Q: The target is an ACT domain-containing protein from Acidobacteriota: MRDVSIELKPHPGELARVTSILAQHHVTLRAGTALVVGGRIVARFVPSNIEAARRALDSASVRFEEGEIVPVLLESRAGEMAMLSTRLAEGGVNVRAIYLTGTAGPLLELAVVPDNVQKARRVLEHAAV

The starting minibinder has 77 residues: MKITPKKFAKMVDKGVEILKEDPDKFALQISVPFGGELEPGKLQLGPNLDPDDEELKKLLKKLTKELKKSFKKILNS

Where do they meet?

A: The binder's first strand pairs with the target strand around G32 to V36, while its first helix lies against target L15, A16 and T19. All structures and outcomes here are computed predictions, not measurements.

Q: Call the best design so far the reference. Residues are the binder's unless marked as the target's. P5 contacts target T19 and L29; L28 shares a backbone hydrogen bond with target V36. Is binding lower or higher after P5N/L28F?

A: Much lower, as predicted. F28 adds packing against target V36, and S31 against target L100, but N5 loses target L29. A polar residue may suit that nonpolar spot poorly, though either swap could be responsible.

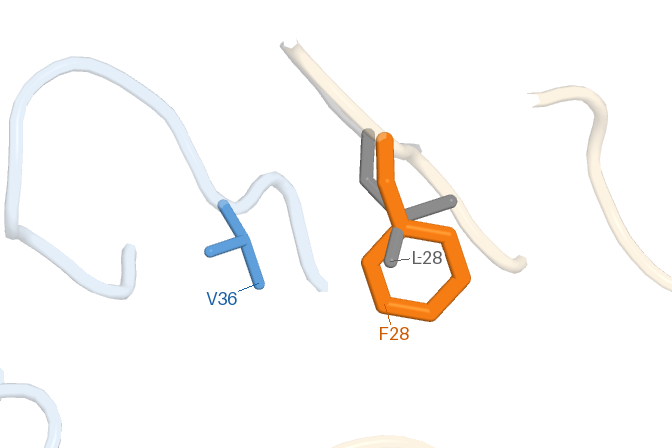
L28F beside target V36, with the old side chain gray, the new one orange and the target blue. In every panel, a dashed line is a polar contact in that particular model; the description keeps to bonds found in a majority of the models.

Q: I30's backbone hydrogen-bonds to target T33 and A34, and S31 bonds to that same threonine. Does I30D/S31T disrupt association?

A: Yes, predicted association is severely disrupted, with no reliable pose. Aspartate, a poor strand former, may undermine the pairing.

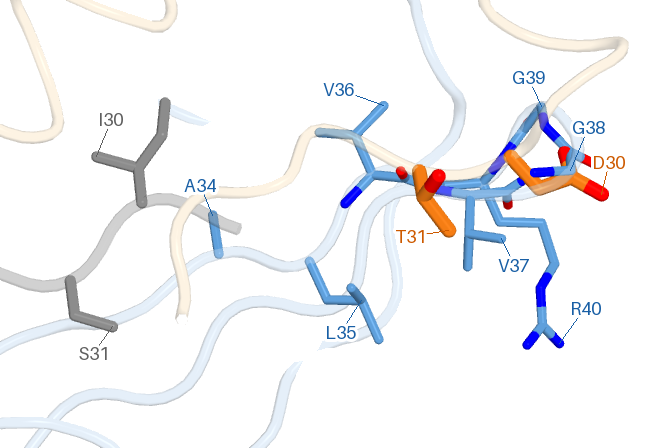
I30D/S31T laid onto the reference pose, near target A34 through R40.

Q: D13 meets target P12 and G13, while loop residue F34 nestles against target L29 through G32 and F45. Does D13F/F34W retain, exceed or fall short of the reference's binding?

A: It falls far short in the prediction, and its placement is uncertain. Tryptophan may be too large, and F13 cannot keep aspartate's hydrogen bond to target G13.

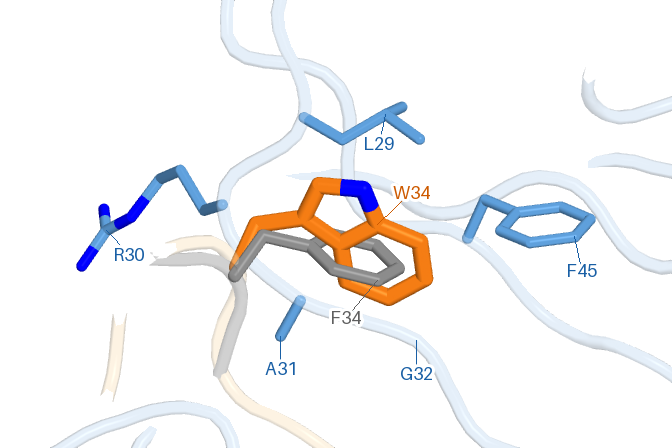
F34W beside target L29 through G32 and F45.

Q: D24 grazes target G38, and P33 rests on target L100, T101 and G102. Should D24L/P33L be considered a downgrade?

A: Yes, a large predicted downgrade, without a dependable pose. Proline's ring may help shape the end of the strand.

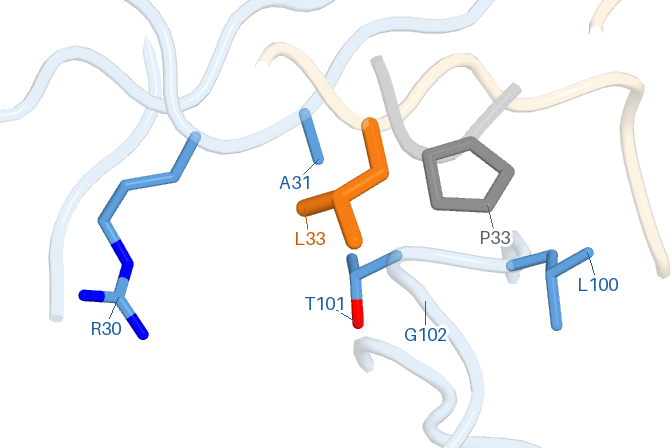
P33L near target R30, A31 and L100 through G102.

Q: Would I30F/F34V, changing the paired strand and the ring beside target F45, compromise the binder's hold?

A: Yes, the expected hold is far weaker, and no clear pose emerges. Valine probably underfills F34's space, though F30 may also contribute.

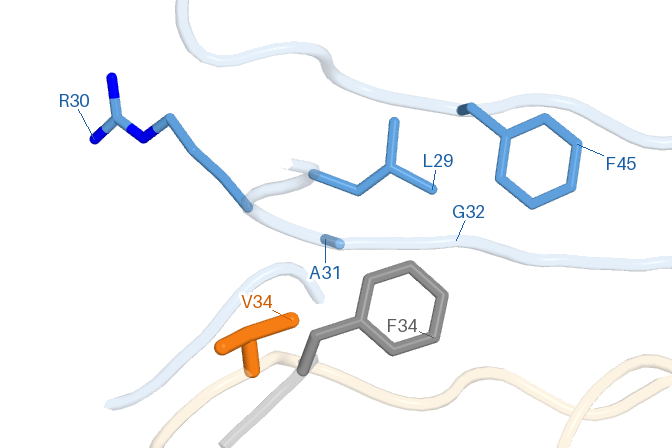
F34V beside target L29 through G32 and F45.

Q: A9 touches target L15 and A16; Q29 hydrogen-bonds to target T33 and the backbone of target I98. Would A9I/Q29F make binding worse or better?

A: Much worse in the model, which cannot place it confidently. Phenylalanine cannot supply glutamine's hydrogen bonds, and isoleucine may crowd the target helix.

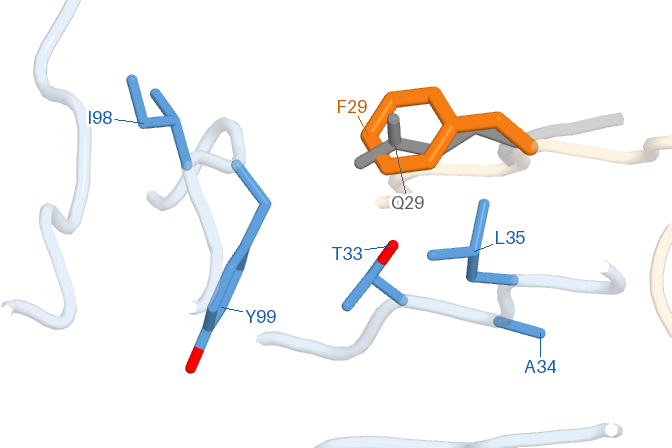
Q29F among target T33, L35, I98 and Y99.

Q: V12 sits against target L15, A34 and I41, and S31 bonds to target T33. Is binding lower or higher after V12L/S31L?

A: Predicted binding is far lower, with the pose unresolved. Losing serine's hydroxyl or enlarging either side chain could explain it.

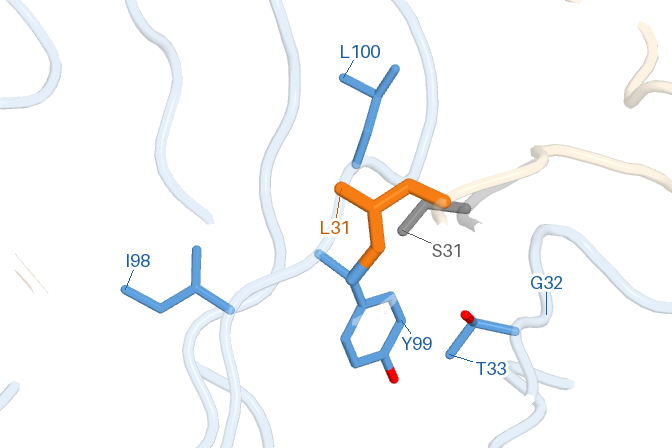
S31L near target G32, T33 and I98 through L100.

Q: Loop residue E39 leans on target L100; L75, in the second helix, has no lasting target contact. Does E39F/L75I disrupt association?

A: No, predicted association is promoted, and this becomes the reference. F39 still meets target L100, and a nonpolar ring plausibly suits leucine better than a carboxylate does. L75I's share is unknown.

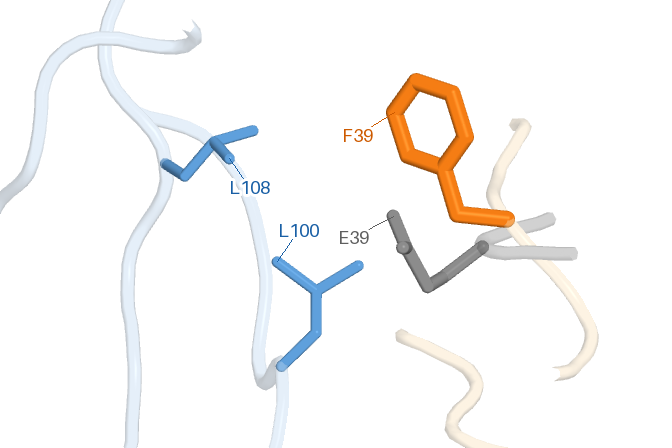
E39F beside target L100 and L108.

Q: V12F/D13V changes the helix where it meets target L15, A34, I41, P12 and G13. Does this mutant retain, exceed or fall short of the reference's binding?

A: It is predicted to fall short. F12 also reaches target L35 and V36, and L38 meets target L100, but V13 loses the hydrogen bond and V16 loses target P10, V36 and I41. The ring may prop the helix away.

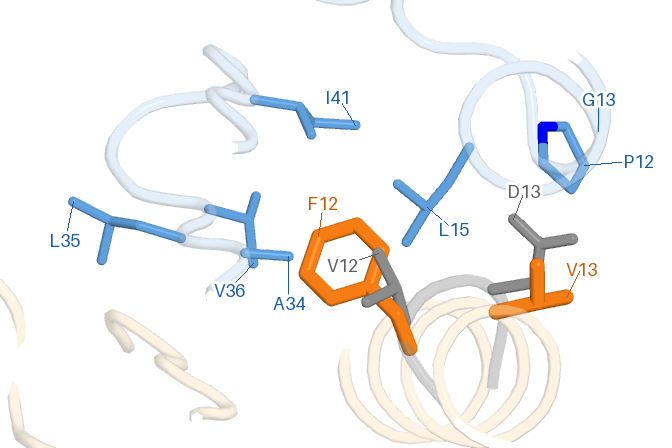
V12F/D13V among target P12, G13, L15, A34 and I41.

Q: M1 has no stable target contact, and P23 now only brushes target G38 and G39. Is M1N/P23K a downgrade?

A: No, a predicted upgrade, and the new reference. N1 stays unengaged and A27 loses target V37, but K23 settles against target G38 with a backbone hydrogen bond. The starting proline also makes that bond, so any benefit may involve loop shape rather than charge.

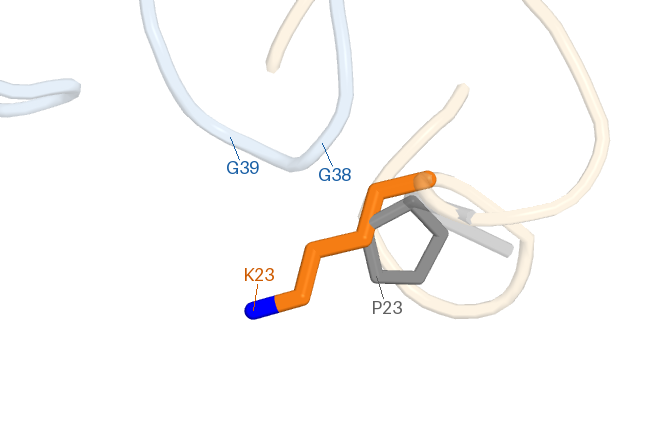
P23K beside target G38 and G39.

Q: Q29 bonds to target T33 and I98, and I30 to target T33 and A34. Would Q29V/I30Y compromise the hold?

A: Yes, the modelled hold weakens greatly. Y30 keeps the backbone bonds and presses on target A34, but V29 loses both of glutamine's, and S31's bond shifts from target T33 to the backbone of target L100. That polar network probably matters more than the added packing.

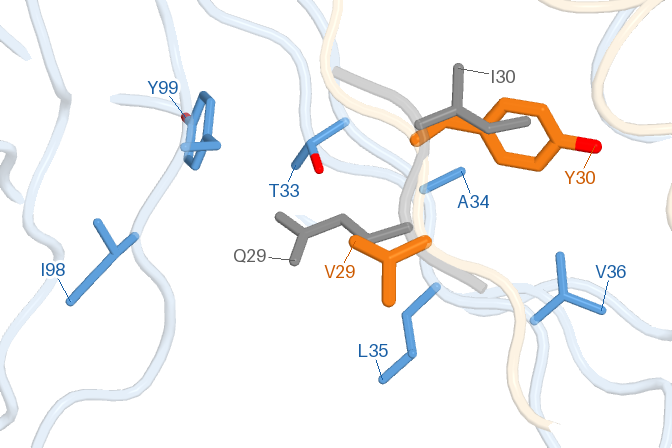
Q29V/I30Y near target T33 through V36, I98 and Y99.

Q: With I30 paired to target A34 and F34 against target F45, would I30Q/F34Y make binding worse or better?

A: Far worse, by prediction. The backbone bonds survive, but Y34 loses target F45 and F8 loses target G32. Tyrosine's hydroxyl may fit poorly in this nonpolar space.

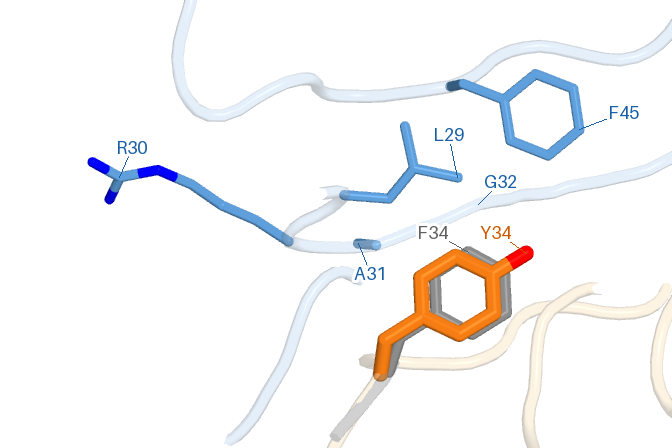
F34Y beside target L29 through G32 and F45.

Q: Neither G41, in the second strand, nor L63, in the second helix, consistently touches the target. Is binding lower or higher after G41L/L63Y?

A: Predicted binding is much higher, and both swaps join the reference. Neither new residue engages the target, though P40 now meets target L100. The contacts hardly explain so large a gain; the swaps may steady the binder's fold.

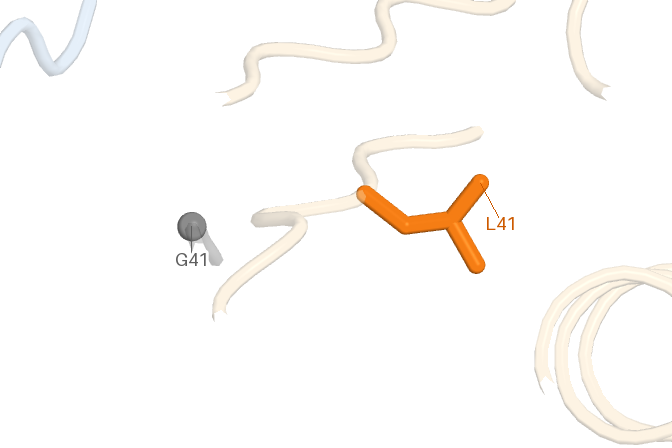
G41L, with the old binder laid onto the new pose and no target residue close enough to draw.

Q: V12 contacts target L15, A34 and I41, and I30 pairs with that same alanine. Does V12L/I30F retain, exceed or fall short of the reference's binding?

A: It falls far short in the model, with no trustworthy pose. Larger side chains may crowd the space between helix and strand.

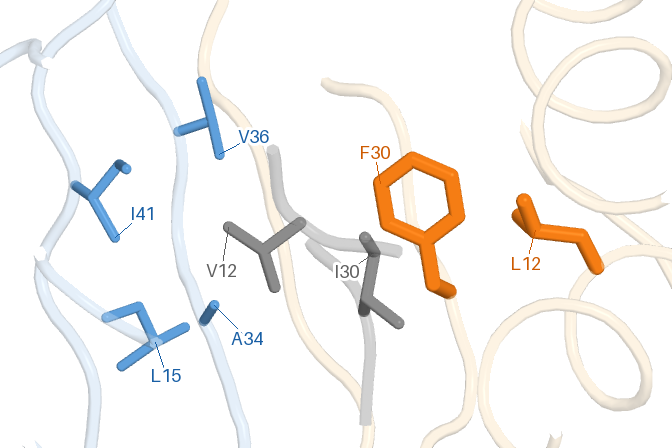
V12L/I30F laid onto the reference pose, near target L15, A34, V36 and I41.

Q: V16 touches target V36 and I41; L45, in the second strand, has no regular target partner. Is V16A/L45T a downgrade?

A: No, essentially a lateral move in predicted binding, so the reference stays. A16 only skims target V36, while L28 gains packing there, perhaps compensating.

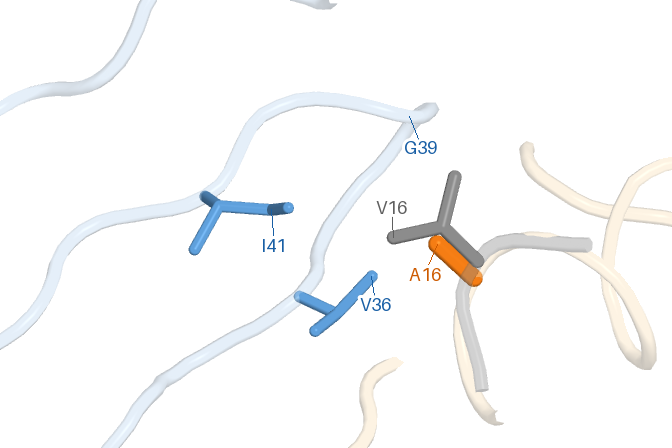
V16A near target V36, G39 and I41.

Q: K23 and L28 make backbone bonds to target G38 and V36, respectively. Would K23L/L28F compromise the hold?

A: Yes, the predicted loss is large. L23 touches target V36 and G39, and F28, A27 and Q29 add packing along the target strand, but the bond to target G38 disappears. That loss or F28's bulk may outweigh the extra contact.

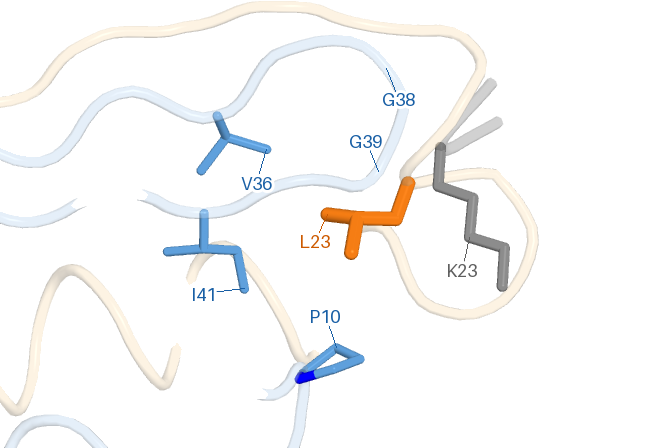
K23L among target P10, V36, G38, G39 and I41.

Q: Given K23's bond to target G38 and F34's contact with target F45, would K23L/F34Y make binding worse or better?

A: Much worse, as computed. Both interactions vanish, although D13, V16 and L28 gain packing. Each loss echoes an earlier mutant carrying that swap, so both may matter.

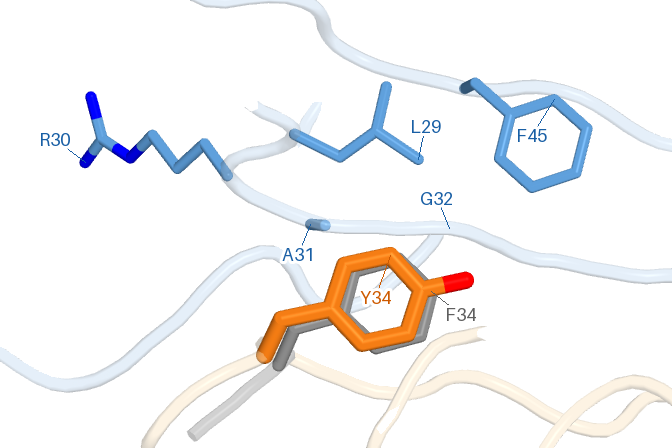
F34Y near target L29, R30, A31, G32 and F45.

Q: Which design ranks best overall?

A: The one carrying M1N/P23K/E39F/G41L/L63Y/L75I, predicted to bind far better than the start: NKITPKKFAKMVDKGVEILKEDKDKFALQISVPFGGELFPLKLQLGPNLDPDDEELKKLLKKYTKELKKSFKKIINS

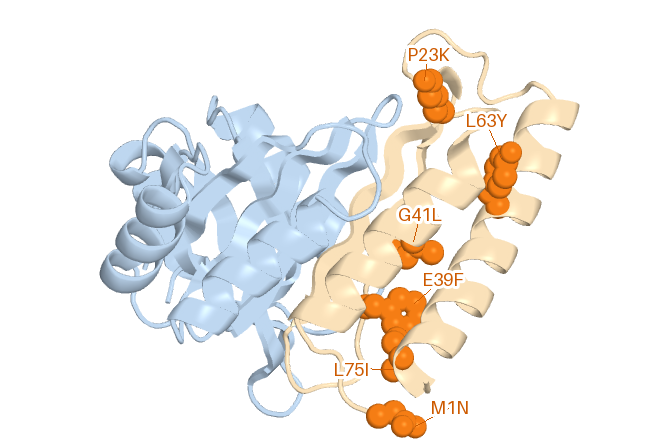
The final complex, target pale blue and binder pale orange, with side chains that differ from the start as orange spheres.

Q: What does this target want from a binder?

A: The predictions favor backbone pairing from L28 to F34, extended by K23's bond to target G38. They favor polar Q29 and S31 around target T33, branched isoleucine at 30, proline at 33, and phenylalanine at 34 against target F45. On the helix, F8 and compact P5, A9 and V12 cover the nonpolar patch around target L15, while D13 bonds to target G13; position 16 appears to tolerate alanine.

They also favor nonpolar loop residues near target L100, which L38 and P40 contact in the best design, and the L41/Y63 pair outside the interface. They disfavor extra bulk at 12 and 28, replacing I30 or F34, and trading hydrogen bonds for hydrophobic contact. Because every mutant pairs two swaps, each single-position preference remains an inference.